# Designing a nanobody against phosphoenolpyruvate–glycerone phosphotransferase

The target is phosphoenolpyruvate–glycerone phosphotransferase from Bacilli.

Target sequence: MSDLGIVIVSHSKGIASGIGDLLAEVAKDVAITSVGGHEDGGIGTSFDQVQMVVDQNPKSHLLAFFDLGSARMNLEMVADFTDKELSIMQVPIVEGAYTAAALIQAGVDKEAILQQLSELEIKK

Starting nanobody, numbered sequentially along the chain: EVQLVESGGGLVQPGRSLTLSCAASGFTSPPEMMGWYRQAPGKQRELVAAIQGSSPRYADSVKGRFTISRDNAKNSIYLQMNSLRPEDTALYYCAADAGFEPDLYWGQGTQVTVSS

All structures and changes in binding described here come from computation, not experiment.

## 1. Aspartate 97 to leucine

The binder's Asp97, in CDR3, rests against the target's Ser70. Substituting leucine is predicted to be very harmful, so the starting design stays. The variant cannot be placed reliably on the target, which leaves the cause open, though a site beside a serine hydroxyl may prefer a polar residue.

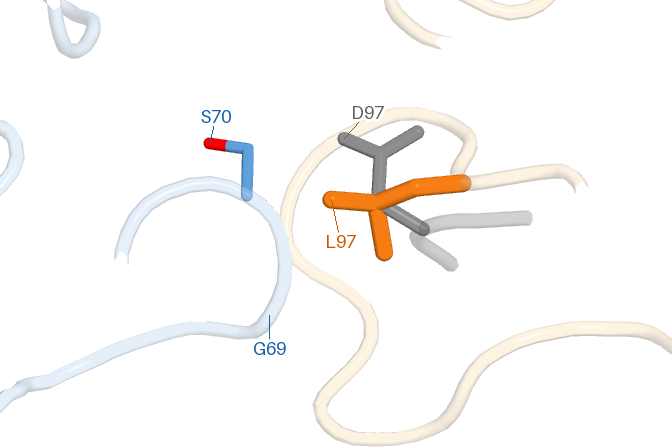
Aspartate 97 (gray) to leucine (orange), with the target's Gly69 and Ser70 in blue. Dashes in these pictures mark polar contacts in a single prediction; the description keeps to bonds found in a majority of the models.

## 2. Alanine 50 to tyrosine

Ala50, in CDR2, only grazes the target's Met77. With tyrosine, predicted affinity increases, and this becomes the best design so far. Tyr50 lies against the target's Met73, Asn74 and Met77 and hydrogen-bonds to Asn74, probably filling space along the helix that alanine leaves empty. Nearby, the binder's Met33 loses contact with Asn74.

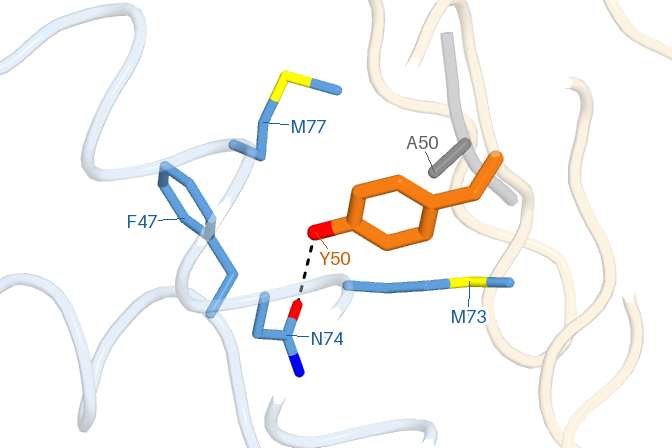
Alanine 50 to tyrosine, with the target's Met73, Asn74 and Met77.

## 3. Tyrosine 58 to isoleucine, proline 102 to tyrosine

Tyr58, in CDR2, brushes the target's Met77 and Phe81, while Pro102, in CDR3, sits against its Leu68. The pair is predicted to be harmless but brings no gain and is not kept. Both new residues have the same partners as the old ones, which may be why little changes.

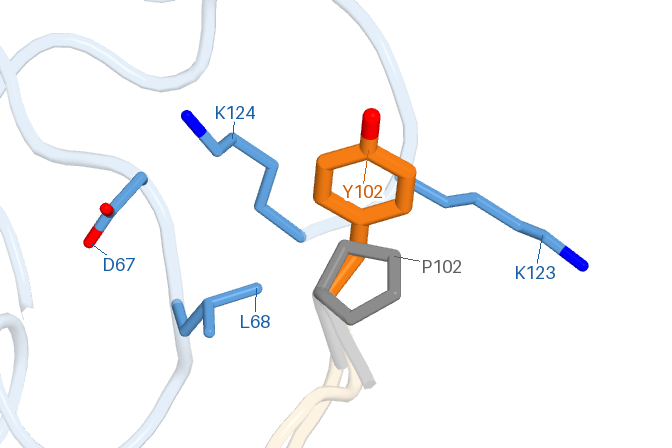
Proline 102 to tyrosine, with the target's Asp67, Leu68 and Lys124.

## 4. Arginine 57 to lysine, leucine 104 to alanine

In CDR2, Arg57 contacts the target's Phe47 and Met77 and forms a salt bridge with Asp48. In CDR3, Leu104 covers the target's Gly69 and Met73. Predicted affinity decreases sharply, and the variant is dropped. Lys57 retains the packing without the salt bridge, Ala104 makes no lasting contact, and the binder's Tyr50 loses Met73. Poorer burial of Met73 is a plausible cause, but the two effects are not separated.

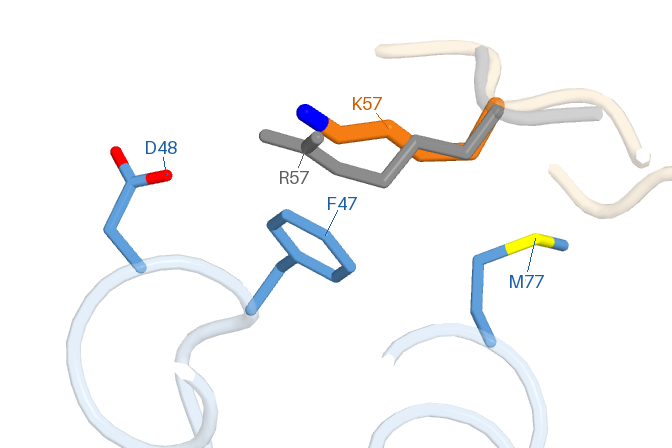
Arginine 57 to lysine, with the target's Phe47, Asp48 and Met77.

## 5. Proline 102 to tyrosine

Pro102, which touches the target's Leu68, now changes alone. Predicted affinity is about the same, so proline stays. The tyrosine here lies against the target's Phe66 and Ile122 instead, perhaps trading one hydrophobic contact for another of similar worth.

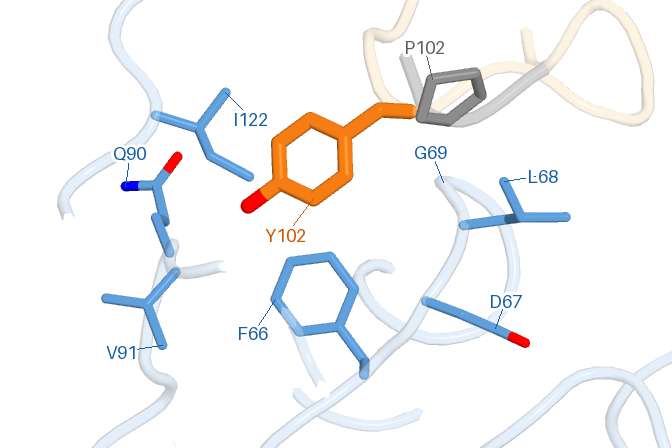
Proline 102 to tyrosine, with the target's Phe66, Leu68 and Ile122.

## 6. Alanine 59 to lysine, aspartate 97 to asparagine, proline 102 to tyrosine

Ala59, in CDR2, scarcely reaches the target's Met77, Asp80 and Phe81. Asp97 hydrogen-bonds to the target's Ser70, and Pro102 touches its Leu68. The combination is predicted to be helpful, and all three substitutions are carried forward.

Lys59 forms a salt bridge with Asp80, and Asn97 settles against the target's Gly69. Tyr102 meets the target's Phe66 and Ile122 and makes a backbone-to-backbone hydrogen bond with Gly69. Since Tyr102 alone is neutral, the gain probably needs at least one of the other substitutions.

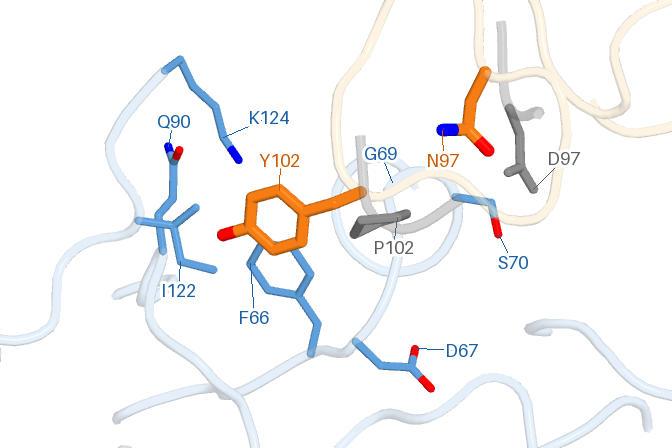
Proline 102 to tyrosine and aspartate 97 to asparagine, with the target's Phe66, Gly69, Ser70 and Ile122.

## 7. Tyrosine 50 to alanine, tyrosine 102 to isoleucine

Tyr50 engages the target's Met73, Asn74 and Met77, and Tyr102 its Phe66, Gly69 and Ile122. Replacing both is predicted to be very harmful, so they stay. Ala50 hardly reaches Met77, and Ile102 contacts only the target's Lys124. The loss of two rings and two hydrogen bonds likely explains the drop.

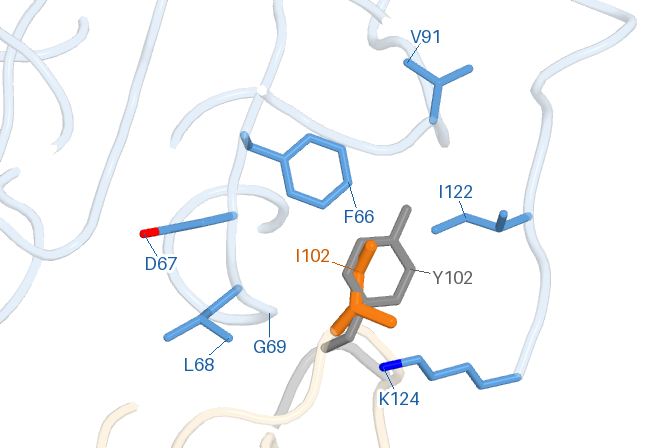
Tyrosine 102 to isoleucine, with the target's Phe66, Ile122 and Lys124.

## 8. Glycine 35 to glutamate

Gly35, in CDR1, has only marginal contact with the target's Met73. Glutamate brings a large decrease in predicted affinity and is discarded. No dependable model of the complex emerges, but there may be no room for a long, charged side chain so near the hydrophobic contacts.

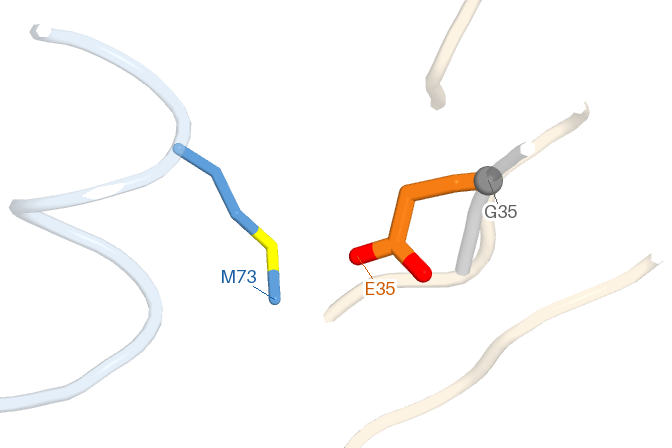
Glycine 35 to glutamate, with the target's Met73.

## 9. Arginine 57 to glutamine, tyrosine 58 to isoleucine

In the best design so far, Arg57 leans on the target's Phe47 and pairs with its Asp48, while Tyr58 skims its Met77 and Phe81. Predicted affinity increases, and both substitutions are kept.

Gln57 gives up the salt bridge but contacts both Phe47 and Met77, and the binder's Leu47 regains contact with the target's Glu76. Ile58 remains peripheral, as in variant 3. Glutamine's fit is therefore the likelier cause, although it is not tested alone.

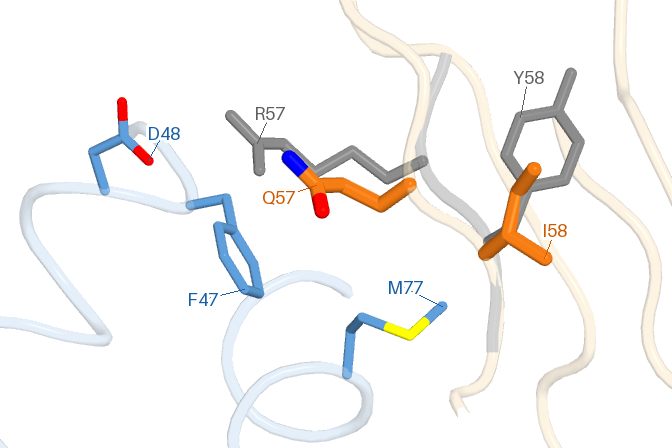
Arginine 57 to glutamine and tyrosine 58 to isoleucine, with the target's Phe47, Asp48 and Met77.

## 10. Glutamate 32 to aspartate, lysine 59 to leucine, tyrosine 102 to phenylalanine

Glu32, in CDR1, grazes the target's Ser70, Lys59 pairs with its Asp80, and Tyr102 meets its Phe66, Gly69 and Ile122. This set is predicted to be very harmful and is dropped. Asp32 has no stable partner, and Leu59 touches Asp80 without balancing its charge. Phe102 keeps the backbone bond but shifts to the target's Leu68. Both the lost salt bridge and the displaced ring may contribute.

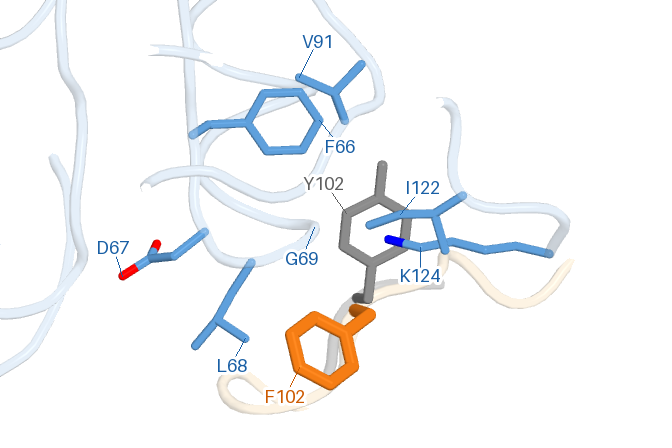
Tyrosine 102 to phenylalanine, with the target's Phe66, Leu68, Gly69 and Ile122.

## 11. Tyrosine 50 to tryptophan, lysine 59 to phenylalanine

Tyr50 sits against the target's Met73 and Met77 and hydrogen-bonds to its Asn74, while Lys59 pairs with its Asp80. Predicted affinity decreases greatly, and neither substitution is kept. The binder's placement is too uncertain to read contacts. Tryptophan may crowd the helix, and phenylalanine cannot form a salt bridge.

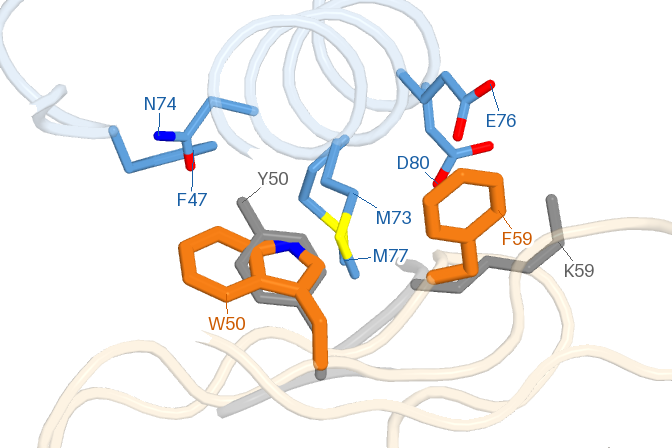
Tyrosine 50 to tryptophan and lysine 59 to phenylalanine, with the target's Met73, Asn74, Met77 and Asp80.

## 12. Methionine 33 to tryptophan

Met33, in CDR1, lies across the target's Ser70 and Met73. Tryptophan is predicted to be very harmful, so methionine stays. Trp33 holds Met73 but loses Ser70, suggesting that a bulky, rigid ring fits this spot less well than a flexible chain.

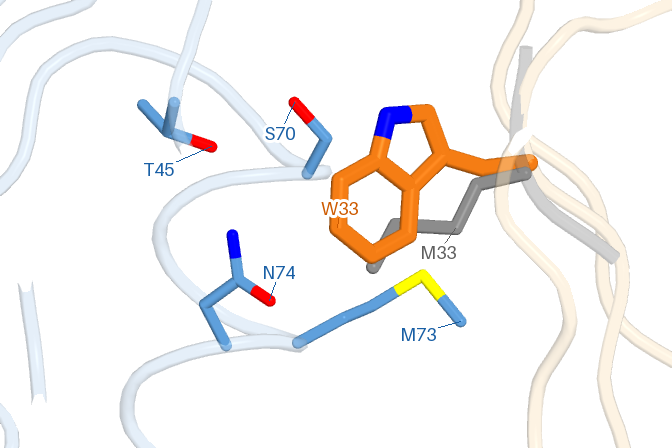
Methionine 33 to tryptophan, with the target's Ser70 and Met73.

## 13. Tyrosine 102 to alanine

Tyr102 rests on the target's Phe66 and Ile122 and bonds to its Gly69 backbone. With alanine, predicted affinity decreases, and tyrosine is retained. Ala102 loses these interactions and merely brushes the target's Leu68, Gly69 and Lys124. The ring may both supply packing and hold the backbone in place for bonding.

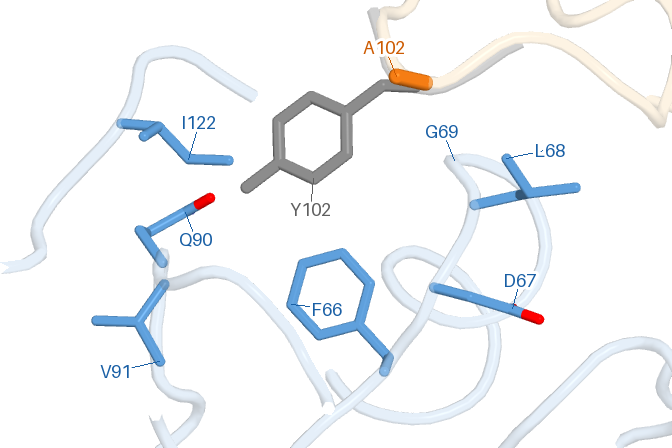
Tyrosine 102 to alanine, with the target's Phe66, Gly69 and Ile122.

## 14. Methionine 33 to tyrosine, phenylalanine 100 to tryptophan, tyrosine 102 to arginine

Met33 contacts the target's Ser70 and Met73. In CDR3, Phe100 meets the target's His11, Ile43 and Leu68, and Tyr102 its Phe66, Gly69 and Ile122. A steep decrease in predicted affinity rules this variant out.

Tyr33 adds hydrogen bonds to the target's Thr45, but Trp100 only skims Leu68 and Arg102 loses Phe66. The binder's Gln52 also loses its hydrogen bond to the target's Asn74. Together, these losses seem to outweigh the new bonds.

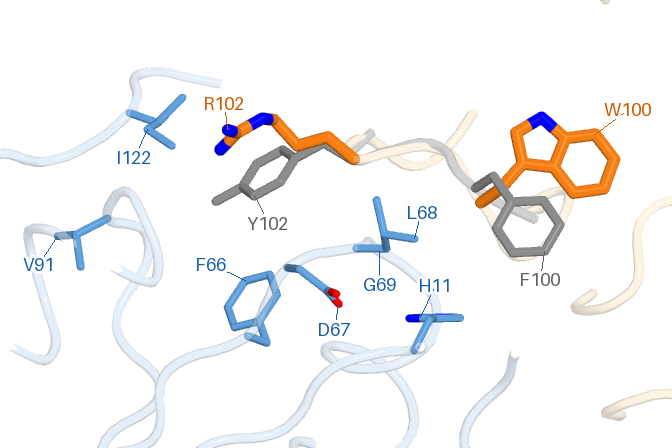
Tyrosine 102 to arginine and phenylalanine 100 to tryptophan, with the target's His11, Phe66, Leu68 and Ile122.

## 15. Leucine 104 to valine

Leu104 covers the target's Gly69 and Met73. Shortening it to valine is predicted to be very harmful, and leucine stays. Val104 makes no lasting contact, and the binder's Tyr102 slips from the target's Phe66 and Ile122 to Leu68. Like alanine in variant 4, valine is probably too short to anchor the loop.

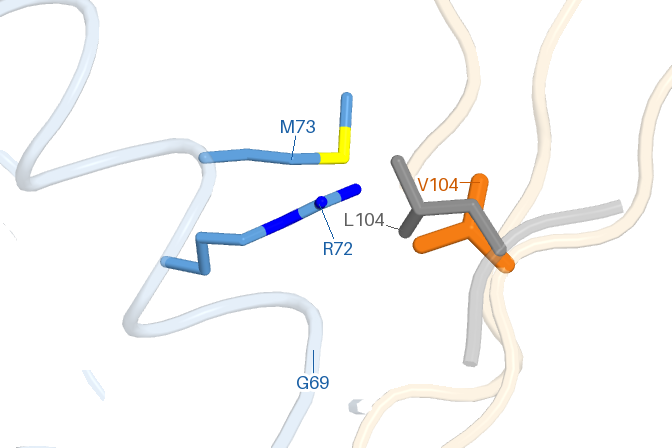
Leucine 104 to valine, with the target's Gly69, Arg72 and Met73.

## 16. Glutamate 101 to tryptophan

The backbone of Glu101, in CDR3, hydrogen-bonds to that of the target's Gly69. Predicted affinity decreases with tryptophan, which is not kept. Trp101 loses the bond and only grazes the target's Leu68. The binder's Tyr102 leaves the target's Phe66 and Ile122, and Asp103 no longer packs against the target's Lys124, suggesting a shifted loop.

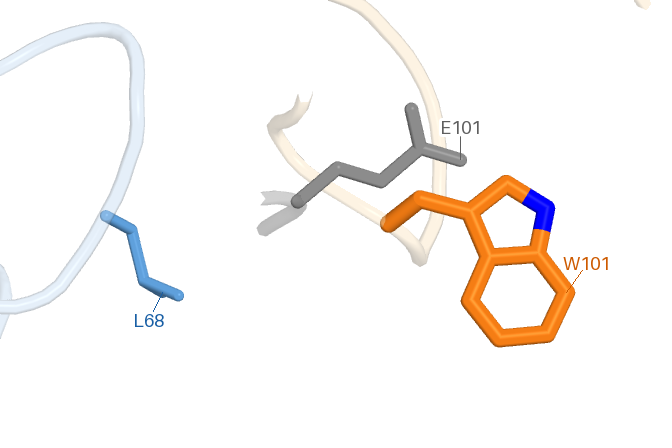
Glutamate 101 to tryptophan, with the target's Leu68.

## 17. Isoleucine 58 to leucine

Ile58 makes glancing contact with the target's Met77 and Phe81. Leucine is predicted to be harmless but no better, so isoleucine remains. Leu58 is equally peripheral, which probably explains the tolerance.

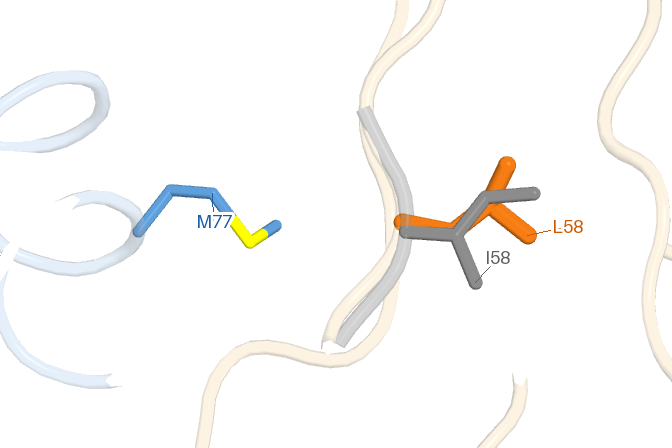
Isoleucine 58 to leucine, with the target's Met77.

## 18. Isoleucine 58 to tyrosine, glutamate 101 to glutamine, aspartate 103 to glutamate

Ile58 brushes the target's Met77 and Phe81, Glu101 bonds to its Gly69, and Asp103, in CDR3, forms a salt bridge with its Lys124. The three together are predicted to be harmful and are dropped. Tyr58 and Gln101 preserve the old contacts, whereas Glu103 touches the target's Lys123 and Lys124 without a salt bridge. That loss may contribute, as may a move of the binder's Tyr102 onto the target's Leu68.

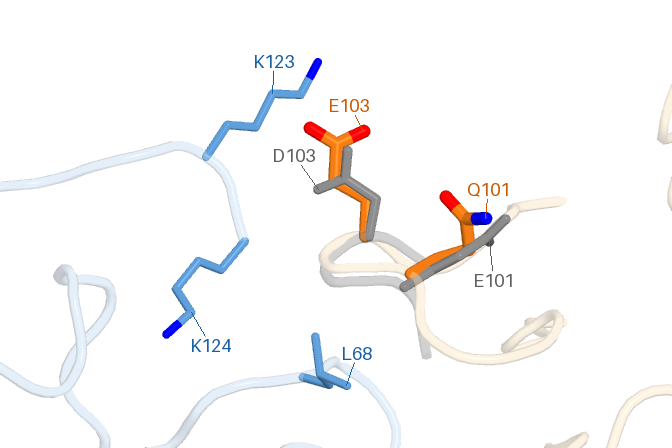
Aspartate 103 to glutamate and glutamate 101 to glutamine, with the target's Leu68, Lys123 and Lys124.

## 19. Tyrosine 50 to alanine, lysine 59 to alanine, tyrosine 102 to isoleucine

Tyr50 and Lys59 engage the target's helix from Met73 to Asp80, while Tyr102 meets its Phe66, Gly69 and Ile122. Predicted affinity decreases sharply, and the best design so far stands. The complex cannot be modelled with confidence, plausibly because three anchoring side chains disappear at once.

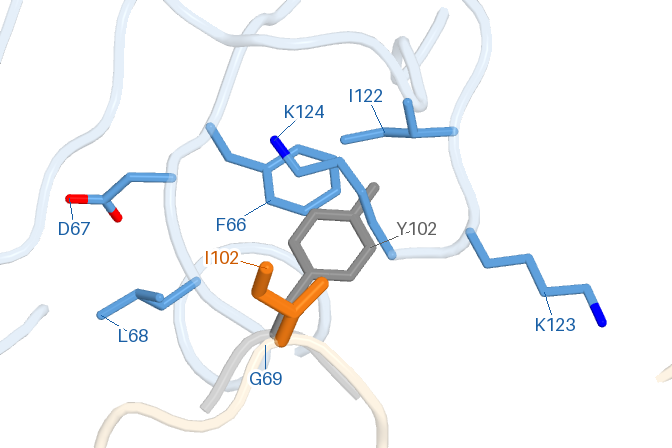
Tyrosine 102 to isoleucine, with the target's Phe66, Gly69 and Ile122.

## What the target wants from a binder

Variant 9 is the best overall, with predicted affinity far above the start. Its substitutions give it Tyr50, Gln57, Ile58, Lys59, Asn97 and Tyr102.

Final sequence: EVQLVESGGGLVQPGRSLTLSCAASGFTSPPEMMGWYRQAPGKQRELVAYIQGSSPQIKDSVKGRFTISRDNAKNSIYLQMNSLRPEDTALYYCAANAGFEYDLYWGQGTQVTVSS

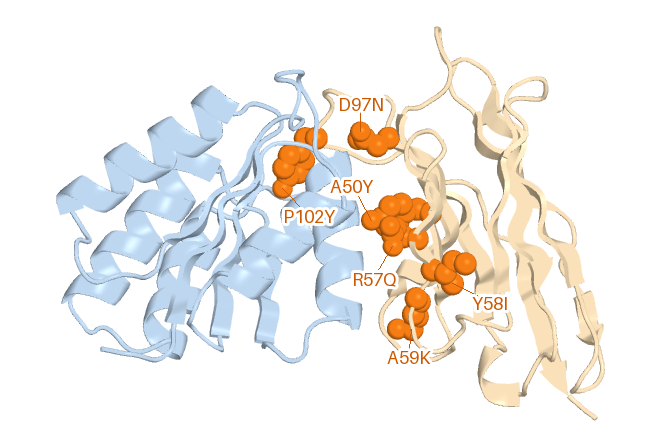
The final complex, with the target pale blue, the binder pale orange and the substituted side chains as orange spheres.

The predictions favor close coverage of the target's helix around Met73 and Met77. On the binder, this means tyrosine at 50 for packing and hydrogen bonding, flexible methionine at 33, and leucine's reach at 104. Glutamine at 57 and a positive charge at 59, facing the target's Asp80, each belong to a helpful combination. The binder's Tyr37, Leu47, Gln52, Asp60 and Lys63 also make contacts but are untested, while position 58 appears tolerant.

In CDR3, the favored design has phenylalanine at 100 against the target's His11, Ile43 and Leu68, and tyrosine at 102 against its Phe66 and Ile122. It also keeps a polar residue at 97, backbone bonds from 101 and 102 to the target's Gly69, and aspartate at 103 opposite its Lys124.

The predictions argue against tryptophan at binder positions 33 and 101, glutamate at 35, leucine at 97, and shorter side chains at 102 or 104. They reward added bulk where it appears to fill a gap without displacing existing contacts.